Student: The target is a Streptomyces phosphohistidine phosphatase: MSVDVPRSIVLLRHAKADWPQVADHERPLADRGRQEAPLAGEWIAAQGLSPQRTLCSTATRTRETWKLVVQHLPHRPKTVYEERLYEAPPGQIIEVVNETPDEVRDLLVIGHNPGMQAVADLVAGSAQEEARARLERGFPTAAVAVLRFSGPWKSVEPGSAELTAFWTPHS

The starting minibinder is: MTEEELNEELRKKIERILEYYEEWMEEVAEKRGEDSGMYKYLEKEYNELKAYYLEFLAFIEAGGYAEGFDVDKLEDFDAT

Folding the sequences together gives this model.
């Protein structure tokens, strides 16, 4: 793999979930979440991003978000359902990301807060000013952060990437 | 699951999130200072979640069940 291959980490917080009388891991999407999740997929595609791999938390709400998002992507990525992303701290998310094969250029990660916001903040050594401002106002459900870096996936660490975009379904 | 089990599940989840914010705030304060935008954001989120948590505890102590509490508000925090 060439030294200067550009790569992207696309961080997606699951869409709004409901809480019927089930365990947290099994919470389904709420109606609003089902309406908003496709918008994230449309936005990702409009950015010219075509993930080759998706890391998706095992929780029902992340799986249901993924099912709705993937319909709008130009190509269906290889998908890994990863228990280590469920309620994960940022260091654990980075460790899972580091395992990504280097043939992958764009990686989609579907997970939970506070971890998604914390990873975006931690890994962004630099940021487009508007994206930083939005990230510091919150990371709502179905929001997307895009981090860009050059180099192998094992090089992803605190400060190693640029936050280039941040999107929310309601702004 | 039972109403009591759901109460416990929600209580534990909120407590884990509060601890996460405490640790994250400490790290941001050390590296960027308490005047940073990120610290101010986290402090606001923490205080609001703490108030929600205390309201929840009072609600279940009075005999309420999590399904009857405003769990949608919990999803509106950036911590779930």
């Amino acid at each position: 793999m060439s030294v200067d291959v550009p790569r992207s980490i696309v961080l997606l917080r699951h869409a709004k979930a409901d809480w019927p009388q089930v365990a947290d891991h099994e919470r389904p999407l709420a109606d609003r979440g089902r309406q908003e999740a496709p918008l994230a997929g449309e936005w990702i595609a409009a950015q010219g991003l075509s993930p080759q791999r998706t890391l998706c938390s095992t929780a029902t709400r992340t799986r249901e978000t993924w099912k709705l998002v993937v319909q709008h992507l130009p190509h269906r990525p290889k998908t890994v359902y990863e228990e280590r992303l469920y309620e994960a701290p940022p260091g654990q998310i980075i460790e899972v990301v580091n395992e990504t094969p280097d043939e992958v250029r764009d990686l989609l990660v579907i997970g939970h807060n506070p971890g998604m916001q914390a990873v975006a903040d931690l890994v962004a050594g630099s940021a487009q000013e508007e994206a930083r401002a939005r990230l510091e106002r919150g990371f709502p459900t179905a929001a997307v952060a895009v981090l860009r870096f050059s180099g192998p996936w094992k090089s992803v660490e605190p400060g190693s990437a640029e936050l280039t975009a941040f999107w929310t379904p309601h702004s | 699951m039972t109403e009591e089990e759901l109460n416990e599940e929600l209580r534990k989840k909120i407590e884990r999130i509060l601890e996460y914010y405490e640790e994250w705030m400490e790290e941001v304060a050390e590296k960027r200072g308490e005047d940073s935008g990120m610290y101010k954001y986290l402090e606001k989120e923490y205080n609001e979640l703490k108030a929600y948590y205390l309201e929840f505890l009072a609600f279940i102590e009075a005999g309420g069940y999590a399904e009857g509490f405003d769990v949608d508000k919990l999803e509106d925090f950036d911590a779930t």

How does it sit?

Tutor: Structures and binding outcomes here are all computed, not measured. The binder's first helix runs from the target's W19 loop past E87 to P114 and A118. Its second helix meets target Q117 and E136, while its third helix and acidic tail lie along target R13, K16 and R27.

Student: What about E75D? Binder E75 pairs with target R27 and hydrogen-bonds to A17's backbone.

Tutor: Predicted affinity is essentially unchanged. Aspartate keeps both interactions, so the shorter reach seems sufficient. The starting design remains the incumbent.

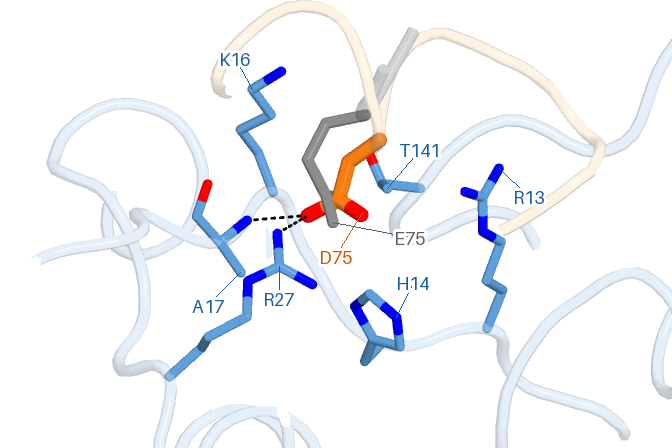
E75D near target K16, A17 and R27, with the old side chain gray, the new one orange and target residues blue. Here and below, any dashes link polar atoms that lie close in one sampled model; the text follows the consensus of the predictions, so the two can differ.

Student: And E9W+L10M? Binder E9 touches target A23 and hydrogen-bonds to D24's backbone; L10 rests against W19.

Tutor: The modelled interaction gets much weaker. The new tryptophan reaches target W19 and D24 but loses the hydrogen bond, and methionine makes no lasting contact. Either mutation could unsettle this loop's fit.

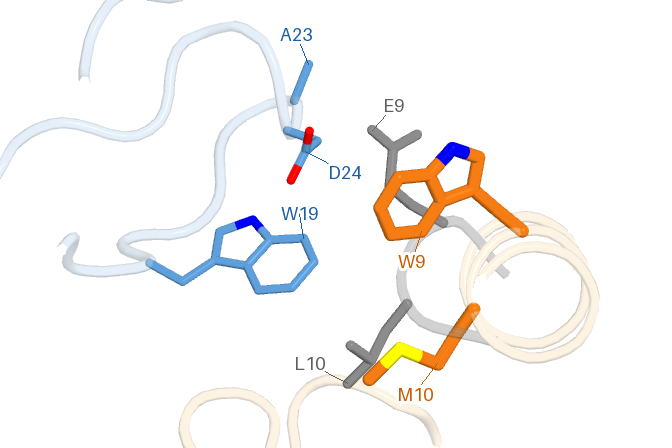
E9W+L10M beside target W19, A23 and D24.

Student: In E3L+D76R, binder E3 only grazes target Q21, while D76 forms a salt bridge with K16.

Tutor: The prediction hardly moves, so the incumbent stays. Leucine settles against target Q21, and arginine gives up the bridge. Either that bridge matters little or the changes offset each other.

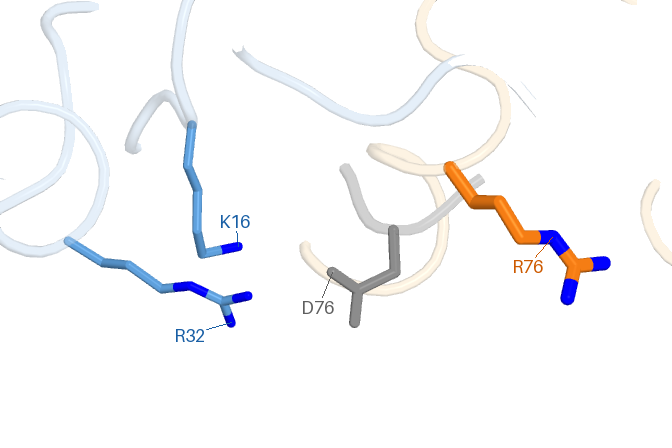
D76R with target K16 and R32.

Student: How does W24Y+M38L fare? Binder W24 covers target P114, Q117 and A118; M38 touches Q117, D121 and E136.

Tutor: Predicted affinity decreases sharply. Tyrosine hydrogen-bonds to target D121 but leaves P114 and Q117, and leucine retains only E136. Lost packing probably outweighs the new bond, though neither mutation is isolated.

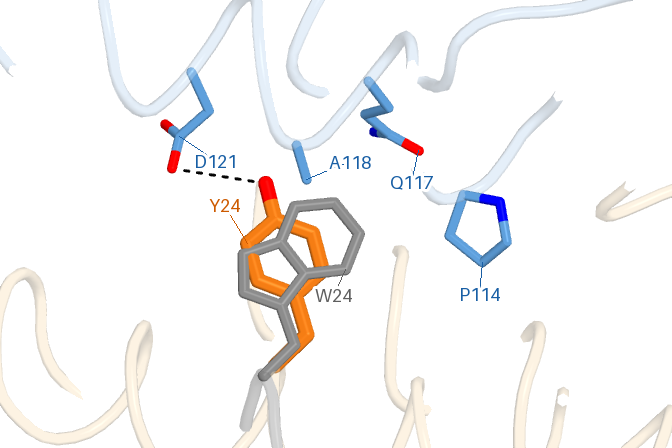
W24Y among target P114, Q117, A118 and D121.

Student: What does L6F do? Binder L6 lies against target W19 and Q21.

Tutor: It makes the modelled interaction stronger and becomes the incumbent. Phenylalanine keeps the same partners, and its broad ring plausibly fits the target's tryptophan better.

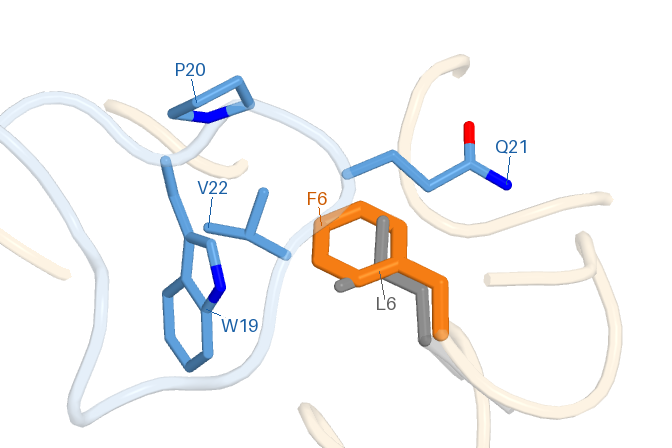
L6F beside target W19, P20 and Q21.

Student: Then F6D+A79D? Binder F6 meets target W19 and Q21, and A79 touches P114.

Tutor: There is a large decrease in predicted affinity. Binder D79 finds a salt bridge with target R61, but D6 loses contact, and binder M1 leaves Q21 and V22. A charge likely suits the W19 surface poorly, although A79D may contribute.

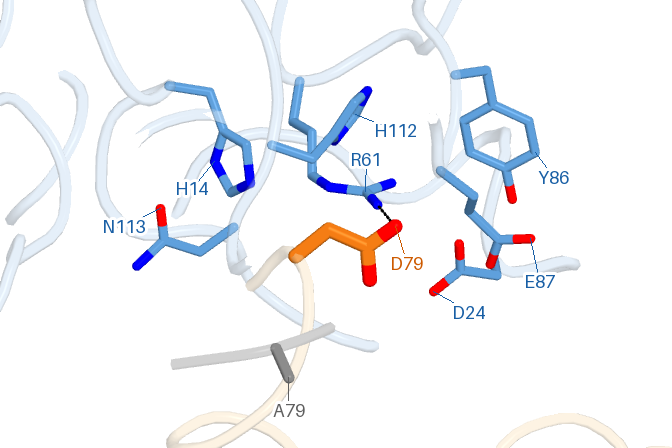
A79D near target H14, R61 and E87, with the old binder laid onto the new pose.

Student: What of W24F+E67S? Binder W24 sits over target P114, Q117 and A118, while E67 skims Q21.

Tutor: Predicted affinity increases, and both mutations carry forward. Phenylalanine keeps all those partners, serine stays peripheral, and binder K31 gains a hydrogen bond to target D121's backbone. A compact nonpolar ring may fit better, but the credit cannot be separated.

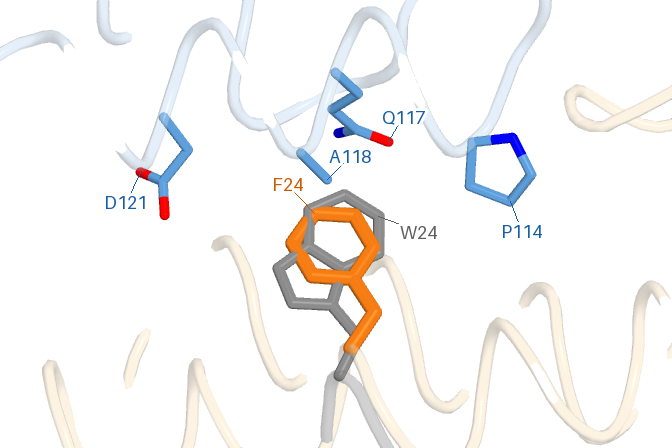
W24F against target P114, Q117 and A118.

Student: And Y20F? In the incumbent, binder Y20 hydrogen-bonds to target A88's backbone and contacts A88, P89, P90, P114 and G115.

Tutor: The modelled interaction holds steady, and tyrosine stays. Phenylalanine preserves the packing without the hydrogen bond, suggesting the ring does the work on this proline-rich surface.

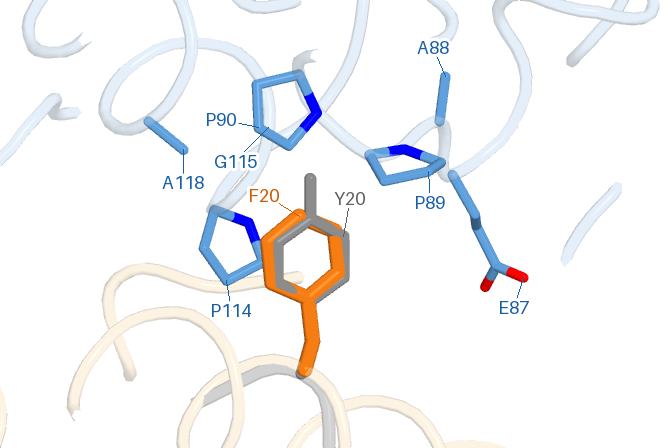
Y20F among target A88, P89, P90 and P114.

Student: How about E9P+E75D? Binder E9 contacts target A23 and D24's backbone; E75 pairs with R27.

Tutor: The modelled interaction gets far weaker, and the binder's placement is too uncertain to read contacts. E75D alone was tolerated in the starting design, so suspicion falls on proline disrupting the first helix.

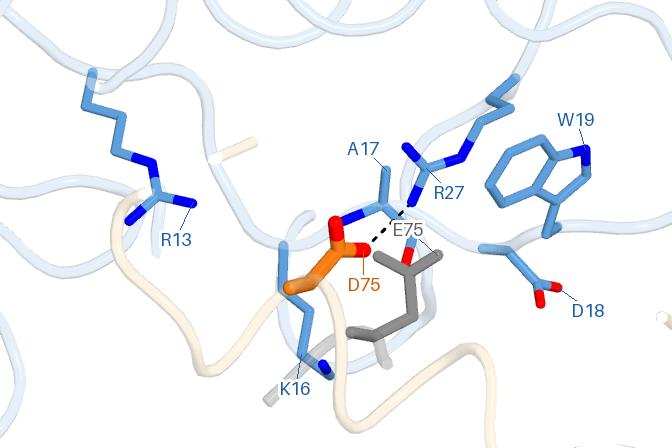
E75D near target K16, A17 and R27.

Student: In R16Q+F77Y, binder R16 forms a salt bridge with target E87, and F77 just brushes R13.

Tutor: Predicted affinity decreases. Glutamine still hydrogen-bonds to target E87, tyrosine has no stable partner, and binder T80 loses its bond to target R27. This mutant cannot tell us which mutation is responsible.

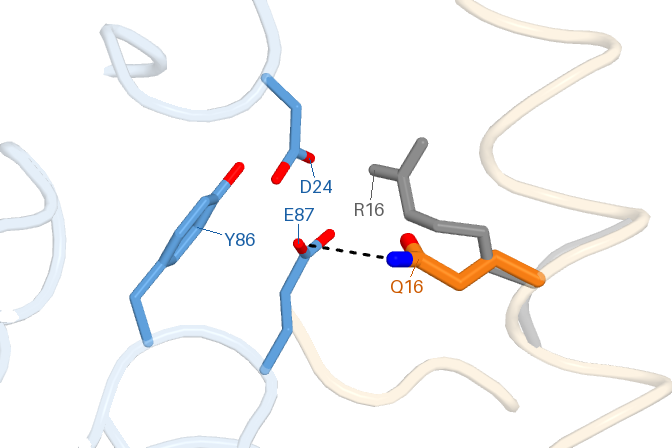
R16Q near target Y86 and E87.

Student: What about R16G alone, at that same bridge to target E87?

Tutor: Predicted affinity stays level, leaving the incumbent in place. Glycine makes no lasting contact, so the bridge appears dispensable. That points toward F77Y in the previous mutant, without proving it.

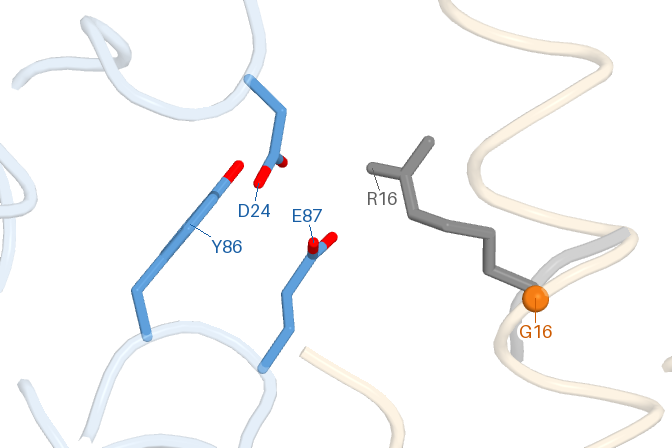
R16G near target Y86 and E87.

Student: And K31R+T80I? Binder K31 hydrogen-bonds to target D121's backbone, and T80's backbone bonds to R27 and R61.

Tutor: The modelled interaction gets stronger, giving a new incumbent. Arginine forms a salt bridge with target D121 and touches L122. Isoleucine leans on target W19 while keeping the backbone bond to R27. Charge pairing, nonpolar packing or both could explain the gain.

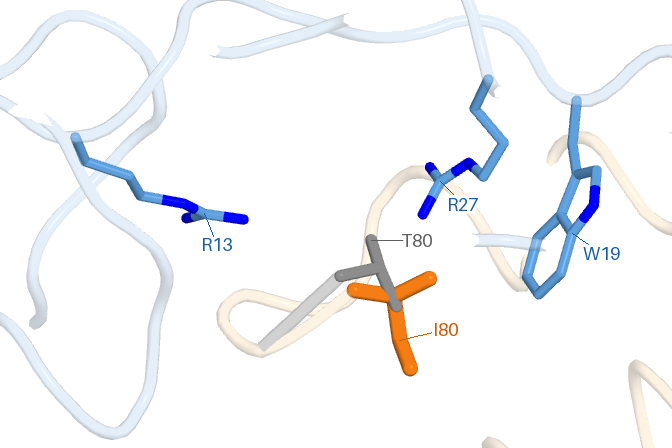
T80I with target R13, W19 and R27.

Student: What happens with I17E+A79S? Binder I17 lightly touches target N113 and P114; A79 rests against P114.

Tutor: This pair decreases predicted affinity. Serine still meets target P114, but glutamate sits near the like-charged E87, and binder D76 loses its bridge to target K16. Repulsion is a plausible cause, though serine may share the blame.

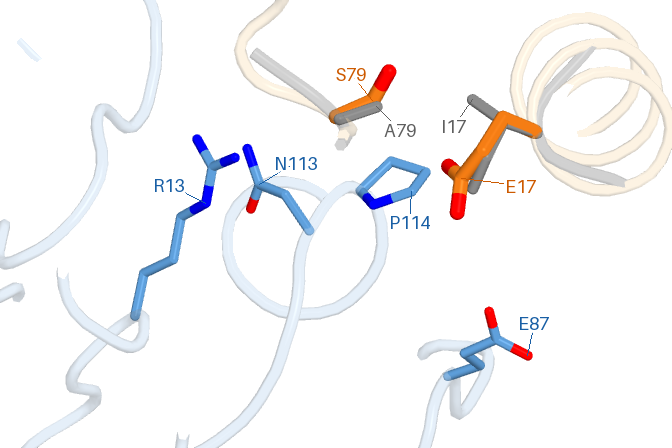
I17E+A79S near target E87, N113 and P114.

Student: And M1V+Y21V? Binder M1 spans target Q21, V22 and A23, and Y21 contacts P114.

Tutor: The modelled interaction gets weaker. Binder V1 no longer reaches target A23, V21 scarcely meets P114, and binder F24 loses P114 too. One or both valines are probably too short.

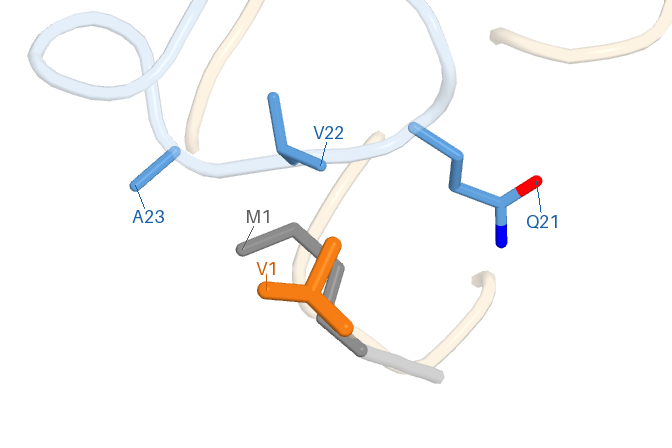
M1V beside target Q21, V22 and A23.

Student: In T2N+R32E, binder T2 grazes target Q21, while R32 pairs with D121 near the positive R132.

Tutor: No real change in affinity is predicted, so neither is kept. Asparagine remains marginal. Glutamate pairs with target R132 but approaches D121 and E136, apparently exchanging one mix of attraction and repulsion for another.

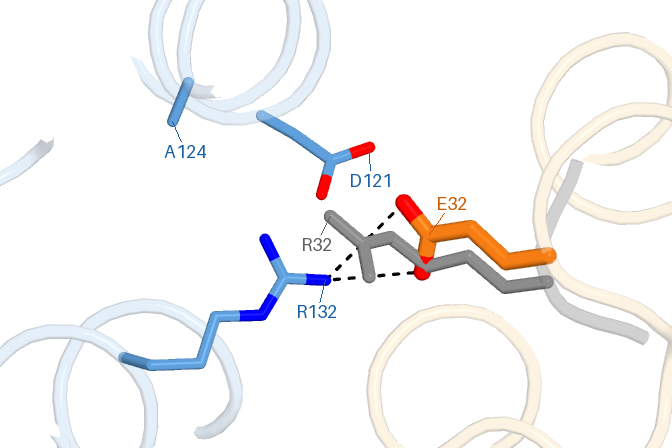
R32E between target D121 and R132.

Student: What about L10V, where binder L10 touches target W19?

Tutor: Predicted affinity is about the same, and leucine stays. Valine still reaches target W19, although binder I80 loses it. A smaller branched side chain seems adequate.

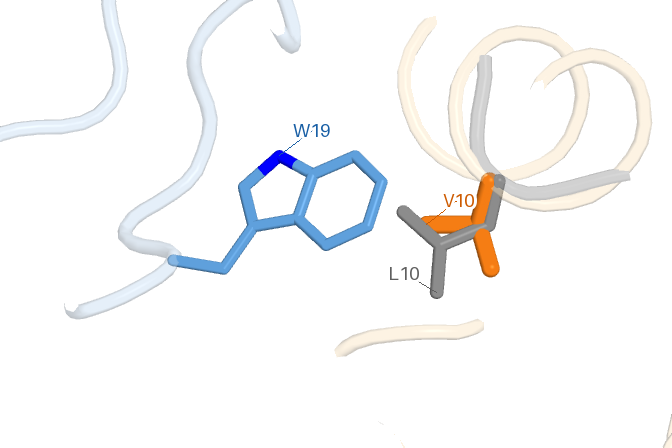
L10V against target W19.

Student: Which design is best overall?

Tutor: The incumbent with L6F+W24F+K31R+E67S+T80I. Its interface is confidently modelled, and its predicted affinity is far above the starting design's. Its sequence is: MTEEEFNEELRKKIERILEYYEEFMEEVAERRGEDSGMYKYLEKEYNELKAYYLEFLAFIEAGGYASGFDVDKLEDFDAI

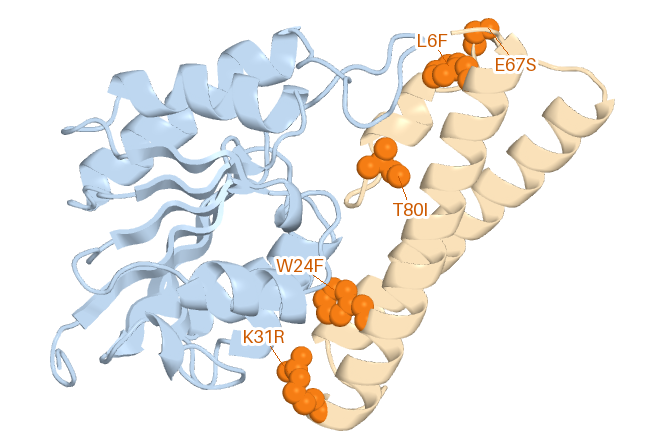
The final complex, with the target pale blue, the binder pale orange and side chains that differ from the start as orange spheres.

Student: So what does this target want?

Tutor: The predictions favor nonpolar cover on two patches. Around target W19, they favor phenylalanine at binder position 6, the only gain traced to a single mutation, with leucine or valine at 10. Around target P89, P114 and A118, they favor rings: tyrosine or phenylalanine at 20, tyrosine at 21 and phenylalanine at 24.

With less certainty, because the mutations came in pairs, they favor binder R31 facing target D121, I80 against W19, E9 bonding to D24's backbone, and long methionines at 1 and 38. The salt bridges from binder positions 16 and 32 look negotiable, and 75 accepts either acid.

The weaker predictions, also from pairs, argue against charge at binder position 6, an acid at 17 near target E87, proline or tryptophan at 9, tyrosine at 77, and trading broad packing for an isolated polar contact.